Researcher: The target is the bacterial flagellum biosynthesis protein FlbT: MPLSLTLRPNERLVVNGCAIRNSNRRHTILIESRADVVRSSDLLEESSANTPVTRVYFKIQTALIYAKMRDDLVPLIQRGLAELATVFGGASLSAIFEAANYVSQANYYMALAELRPVIEHEAKLLEKIAHKTGEDAGSIPSEAAGIAAE

The starting minibinder is: GMTPKEEFKEDYRKAFAMLERSYKEGEEVDKALKNFLLPLLRLNAKMYEVGDEEFAKALNEAHSIAISAKKEGNLEKALKAGREFLEVVNSSN

Predicted starting complex, target first:
């Protein structure tokens, strides 16, 4: 079945690793065969890659789009995932294991999918830490130590 | 000194020996499998330095089965996959 995508002006998406930016007008496109699609809401801007999980996510996103950077990025991605695995537990830890496996298979699309819930989990933990710190003082504790405890 | 592949093999033997000890001693299954998967993840990160694609594929297969074993709470499944990869480790130069 074809996939119909309505794109907002200047919306970004990635189709089979190819980064596409819509023009300044709204368009509807039809993808007629099977493709790996990453929509704008799942694409991270570099400036937003400011937490441990989002930094790894952004490297995987970069490896998806720019194949010639993979030799440099994959070792950094795998080291980052190994470090995250010492900080997270439960479902997030399981997702981190799956993401590392997908990266080893060069399946960056699925690795990104595995990490999206981990980004959400991290955001909730950081919000909780900021609430407690804001009540007492303006300093932010180390993310690595705080996240593992929760 | 040791080559990256020799370091990898030694580290894997230690990780698998710990899994075997956990089974023998009746350690809680989820903890035992977490403690096996963490060093496997670190070994996966080292595989780039080893530069052996068939070896990397074998590790990836063992890693995938161990993840499945943890989801199922099946320590014997992880032991079987880990022993099979140990044979690859011991037969690889």
């Amino acid at each position: 079945m074809p996939l119909s995508l309505t794109l907002r002006p200047n919306e970004r998406l990635v189709v089979n690793g190819c980064a596409i930016r819509n023009s300044n007008r709204r368009h509807t496109i039809l993808i007629e065969s099977r493709a790996d699609v990453v929509r704008s809401s799942d694409l991270l801007e570099e400036s937003s890659a400011n937490t441990p999980v989002t930094r790894v996510y952004f490297k995987i996103q970069t490896a998806l789009i720019y194949a010639k950077m993979r030799d440099d990025l994959v070792p950094l991605i795998q080291r980052g995932l190994a470090e995250l695995a010492t900080v997270f537990g439960g479902a997030s830890l399981s997702a981190i294991f799956e993401a590392a496996n997908y990266v080893s298979q060069a399946n960056y699309y699925m690795a990104l999918a595995e990490l999206r819930p981990v980004i959400e989990h991290e955001a909730k933990l950081l919000e909780k830490i900021a609430h407690k710190t804001g009540e007492d003082a303006g300093s932010i504790p180390s993310e690595a130590a705080g996240i593992a405890a929760e | 000194g040791m080559t990256p592949k020799e370091e990898f093999k030694e580290d894997y033997r230690k990780a698998f020996a710990m899994l075997e000890r956990s089974y023998k001693e009746g350690e809680e299954v989820d903890k035992a499998l977490k403690n096996f998967l963490l060093p496997l993840l670190r070994l996966n990160a080292k595989m780039y330095e080893v530069g052996d694609e068939e070896f990397a594929k074998a590790l990836n297969e063992a890693h995938s089965i161990a993840i499945s074993a943890k989801k199922e709470g099946n320590l014997e499944k992880a032991l079987k996959a880990g022993r099979e990869f140990l044979e690859v480790v011991n037969s690889s130069n």

Modeller: Every structure here is modelled, and every binding effect is a prediction rather than a measurement.

Researcher: Is the binder with A45D and Y48E tighter or looser than the start?

Modeller: Far looser, by prediction. Binder A45 originally sits against target Q78 and R79, while Y48 touches target P75 and D71, hydrogen-bonding to the latter's backbone. The variant has no reliable placement, perhaps because two acids replace that close packing.

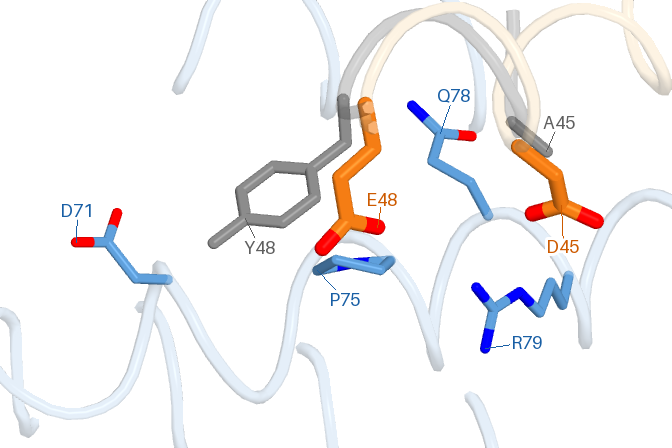
Y48E and A45D overlaid on the earlier pose, with old side chains gray, new ones orange and target D71, P75, Q78 and R79 blue. Each close-up shows one of several predicted models, with close polar atoms joined by dashes; the description keeps to bonds found in a majority of the models.

Researcher: Is binding lost with N44V and A45L?

Modeller: Yes, predicted binding declines sharply, and no convincing complex forms. Valine cannot make N44's hydrogen bond to target S104, and leucine may crowd target Q78 and R79.

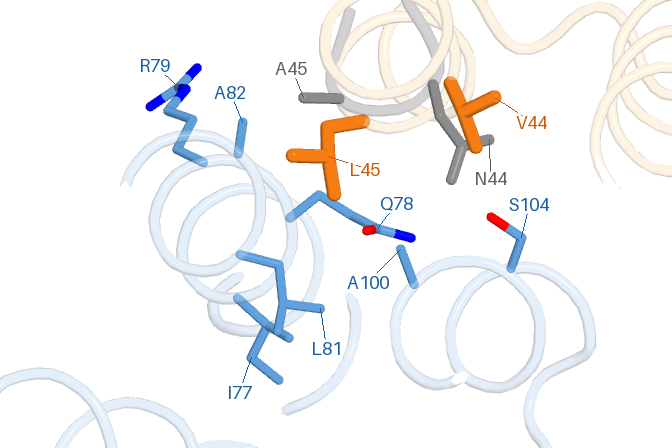
A45L and N44V overlaid on the earlier pose near target Q78, R79 and S104.

Researcher: Do A45D and H63S reduce the binder's hold?

Modeller: Yes, the modelled hold is greatly reduced, leaving the placement uncertain. Binder H63 only grazes target F97, A100 and N101, so the closely packed position 45 is the likelier cause.

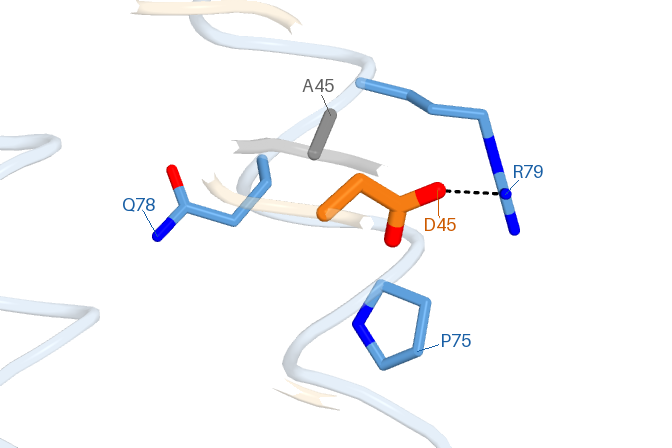
A45D beside target P75, Q78 and R79.

Researcher: What is the expected outcome of L37V with A45L?

Modeller: Likely severely impaired, with no dependable pose. Valine shortens the side chain that meets target F97, while leucine adds bulk beside target Q78 and R79. Either could be responsible.

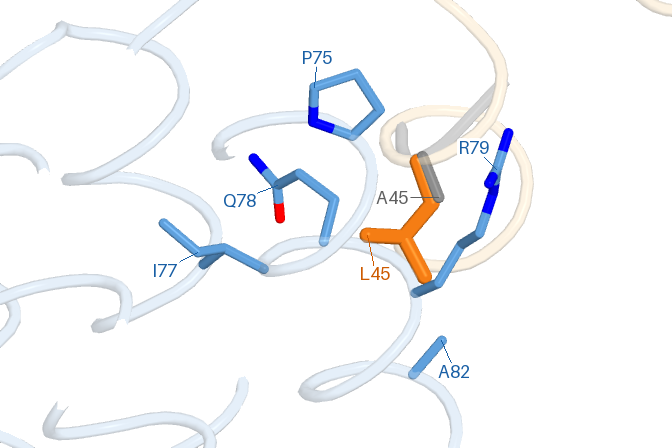
A45L overlaid on the earlier pose near target Q78, R79 and A82.

Researcher: Do L38P, N44D and A45I make binding tighter or looser?

Modeller: Much looser in the prediction, which settles on no arrangement. Binder L38 normally contacts target A85 and F97. Proline may disrupt helix 2, which also carries the new charge at 44 and branched side chain at 45.

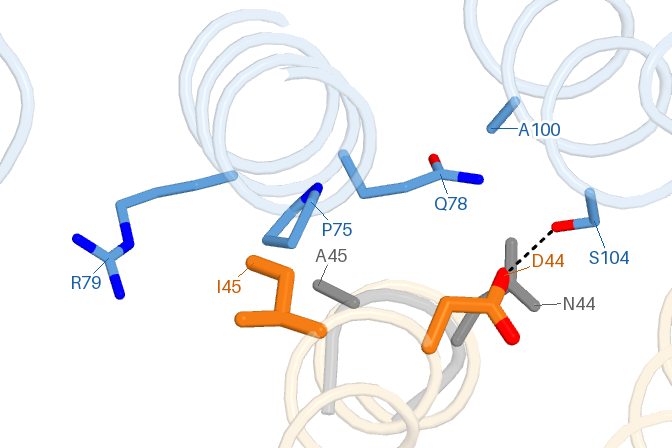
A45I and N44D near target Q78, R79 and S104.

Researcher: Is binding lost with S64T and I67E?

Modeller: Yes, computed binding falls steeply, without a trustworthy pose. On binder helix 3, S64 hydrogen-bonds to target N101, and I67 lies against target F97, E98 and N101. Glutamate plausibly sacrifices hydrophobic contact and repels E98.

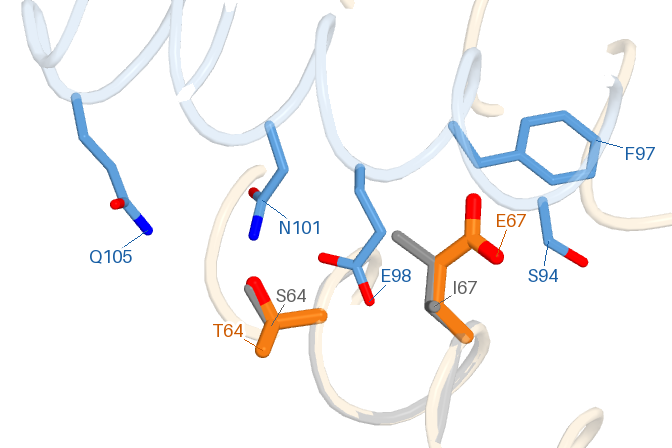
I67E and S64T overlaid on the earlier pose near target F97, E98 and N101.

Researcher: Do L37W and N60S reduce the hold?

Modeller: No, the predicted hold is about the same. Tryptophan keeps leucine's contact with target F97, and serine keeps asparagine's hydrogen bonds to target N101 and Q105, although binder L38 loses touch with F97. The start remains the working design.

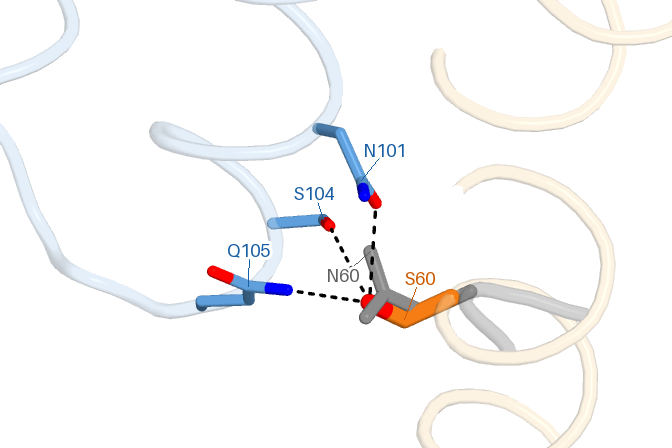
N60S with target N101, S104 and Q105.

Researcher: What is expected from N44Y, S64Y and K71R?

Modeller: Likely much weaker binding, with no clear docking. Tyrosines may be too large where N44 and S64 hydrogen-bond to target S104 and N101. Arginine retains the charge that pairs K71 with target E98, making it less suspect.

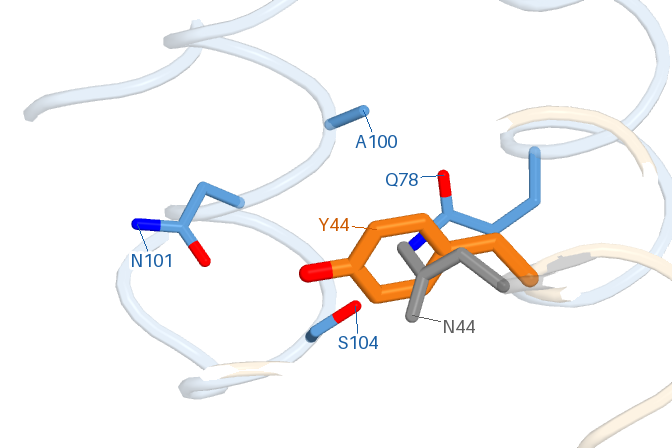
N44Y overlaid on the earlier pose near target Q78, N101 and S104.

Researcher: Is the N44H, S64T, K70T variant tighter or looser?

Modeller: Looser, as modelled. Histidine preserves the hydrogen bond to target S104 and adds contact with target Q78, while T64 still bonds to target N101. T70 loses lysine's faint contact with target S94, but these contacts do not clearly explain the decline.

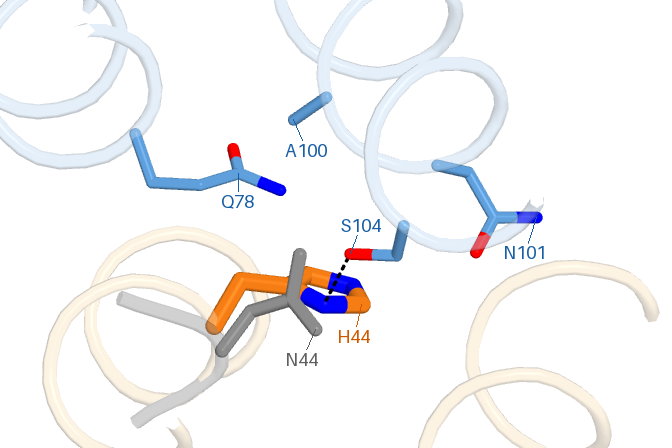
N44H near target Q78 and S104.

Researcher: Is binding lost with Y23E and R42K?

Modeller: No, predicted binding improves, and both mutations enter the working design. Binder position 23 has no steady target contact either way. K42 brushes target T86 as well as A82, which arginine already grazes. Binder Y48 and N60 gain contacts with target V74 and S104 respectively, suggesting a subtle reseating.

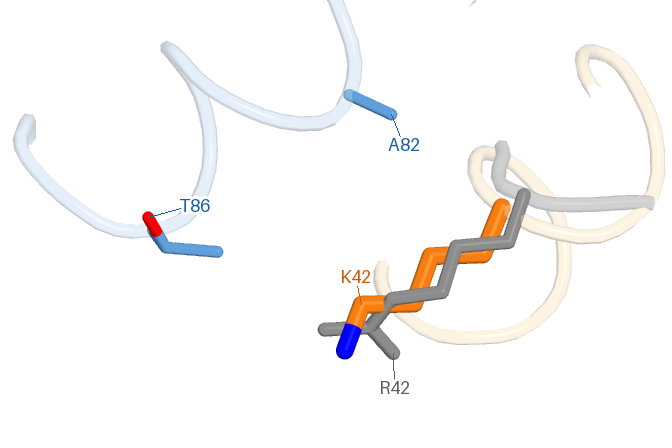
R42K beside target A82 and T86.

Researcher: Do L38F and E49F reduce that design's hold?

Modeller: Yes, the computed hold is far weaker and the pose unresolved. Phenylalanine cannot replace E49's salt bridge to target R79, and a rigid ring at 38 may fit poorly against target A85 and F97.

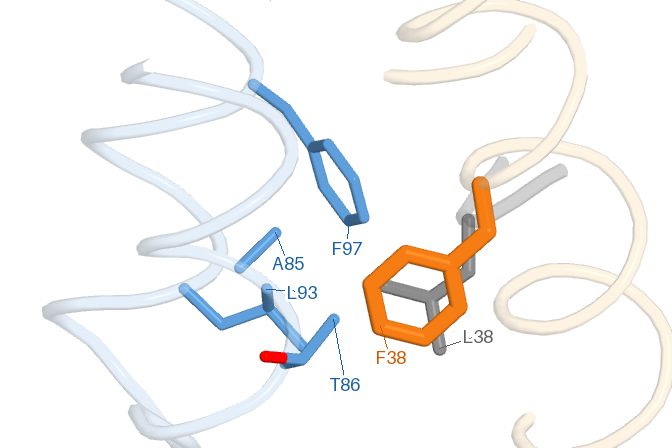
L38F among target A85, T86, L93 and F97.

Researcher: What is the expected outcome of R21Q, L59Y and K70R?

Modeller: Likely greatly improved, and all three join the working design. Where lysine only skims target S94, R70 hydrogen-bonds to it and rests against target F97. Arginine's broad, flat tip suits both roles. Binder positions 21 and 59 make no steady target contact, though they could help indirectly. Meanwhile, binder N44 trades its bond to target S104 for contact with target Q78, and binder N60 eases off S104.

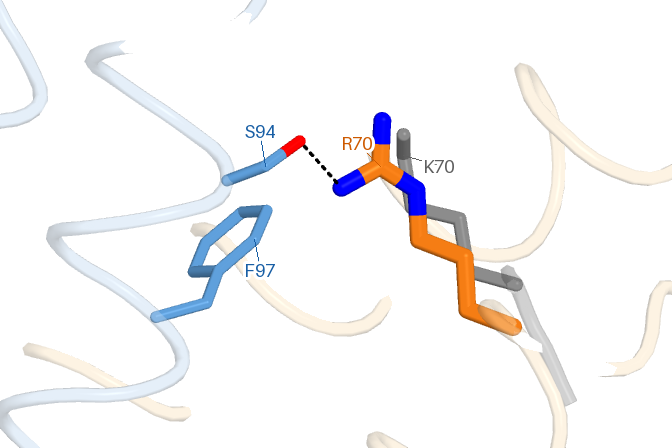
K70R with target S94 and F97.

Researcher: Is binding tighter or looser with L41K and N60E?

Modeller: Far looser, by prediction, with no credible placement. Binder L41 nestles against target A82 and F97, where burying a charge is probably costly. N60 makes only glancing contact with target N101 and S104.

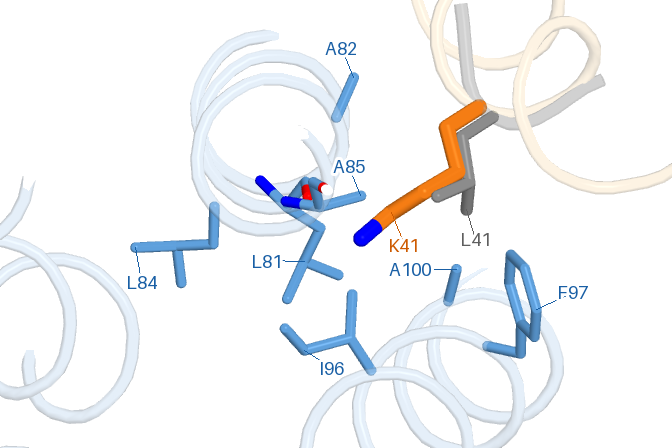
L41K overlaid on the earlier pose near target A82, F97 and A100.

Researcher: Is binding lost with A45D, I67Y and R70K?

Modeller: Yes, modelled binding drops sharply. D45 gains a salt bridge to target R79 but loses target Q78. Y67 keeps target F97 while exchanging target N101 for E98, and K70 gives up arginine's contacts with target S94 and F97. The new charge pair apparently cannot offset the other changes.

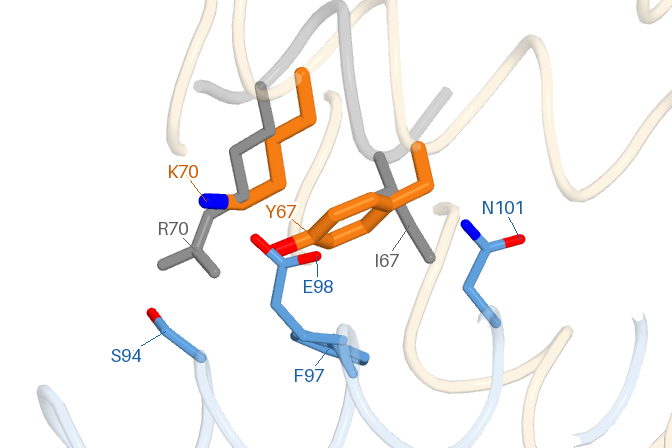
I67Y and R70K near target S94, F97, E98 and N101.

Researcher: Do K34Y, L37W and R70F reduce the hold?

Modeller: Yes, the expected hold is much reduced, and the binder finds no definite position. In the working design, K34 meets target L93, while L37 and R70 meet target F97. Since L37W is tolerated in an earlier variant, combined aromatic crowding or losing R70's bond to target S94 seems more likely.

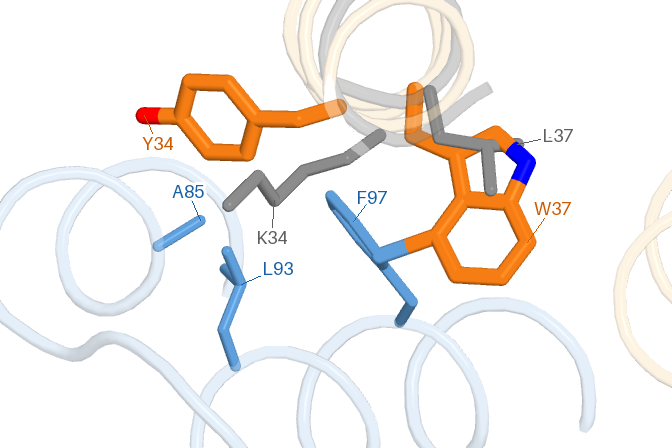
K34Y and L37W near target A85, L93 and F97.

Researcher: What is expected from L41E and K71Y?

Modeller: Likely heavily impaired binding, with no reliable complex. Glutamate puts a charge where leucine meets the nonpolar target A82 and F97, and tyrosine cannot keep K71's salt bridge to target E98.

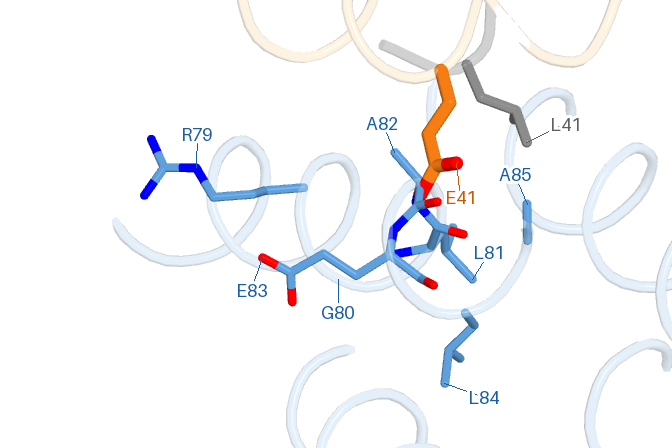
L41E overlaid on the earlier pose near target L81, A82 and A85.

Researcher: Is the D11N, I67V variant tighter or looser?

Modeller: Tighter, by prediction, so both mutations are kept. The smaller valine retains target N101 and touches target E98 instead of F97, while binder K71 loses its salt bridge to E98. Binder position 11 has no steady target contact before or after. These contacts leave the gain unexplained.

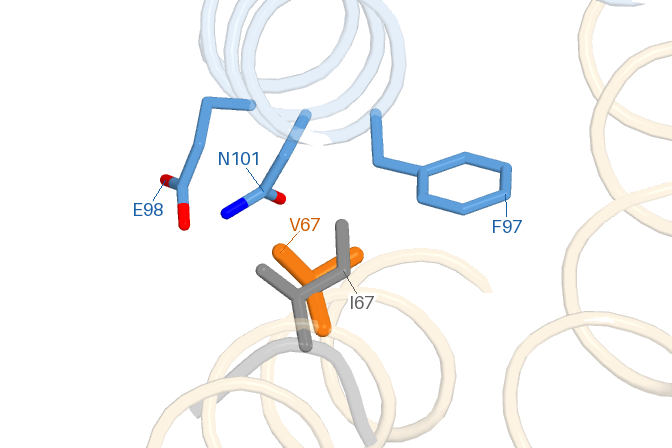
I67V with target F97, E98 and N101.

Researcher: Which design is best overall?

Modeller: The one carrying D11N, R21Q, Y23E, R42K, L59Y, I67V and K70R, which is predicted to bind far better than the start, with a confidently modelled interface: GMTPKEEFKENYRKAFAMLEQSEKEGEEVDKALKNFLLPLLKLNAKMYEVGDEEFAKAYNEAHSIAVSARKEGNLEKALKAGREFLEVVNSSN

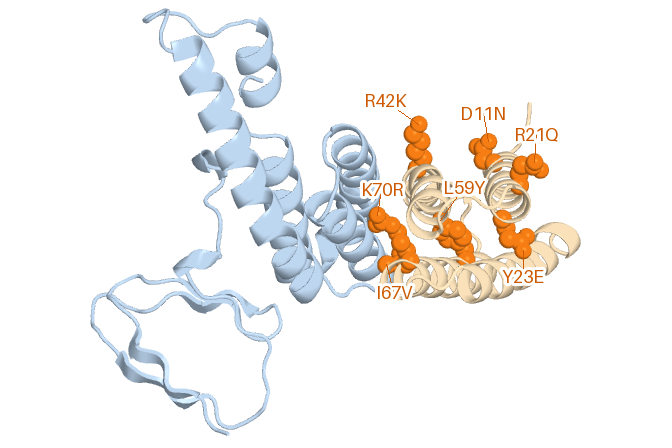
The final complex, with the target pale blue, the binder pale orange and side chains that differ from the start as orange spheres.

Researcher: What does this target want from a binder?

Modeller: The predictions favor two helices gathered around target F97. On binder helix 2, leucines 37, 38 and 41 meet that ring, with L41 also covering target A82 and K34 reaching target L93. A small A45 fits against target Q78 and R79, a compact polar N44 adjoins Q78, and the aromatic Y48 covers target V74 and P75.

On binder helix 3, they favor H63 and a small hydrogen-bonding S64 at target N101, a modest hydrophobic residue at 67, and arginine at 70 spanning target S94 and F97. The starting salt bridges appear dispensable, as the final interface does without them.

Variants with charge at binder position 41, anything larger than alanine at 45, proline or phenylalanine at 38, or glutamate or tyrosine at 67 are all predicted to bind far worse. Each of those mutations comes with others, so these cautions are inferences.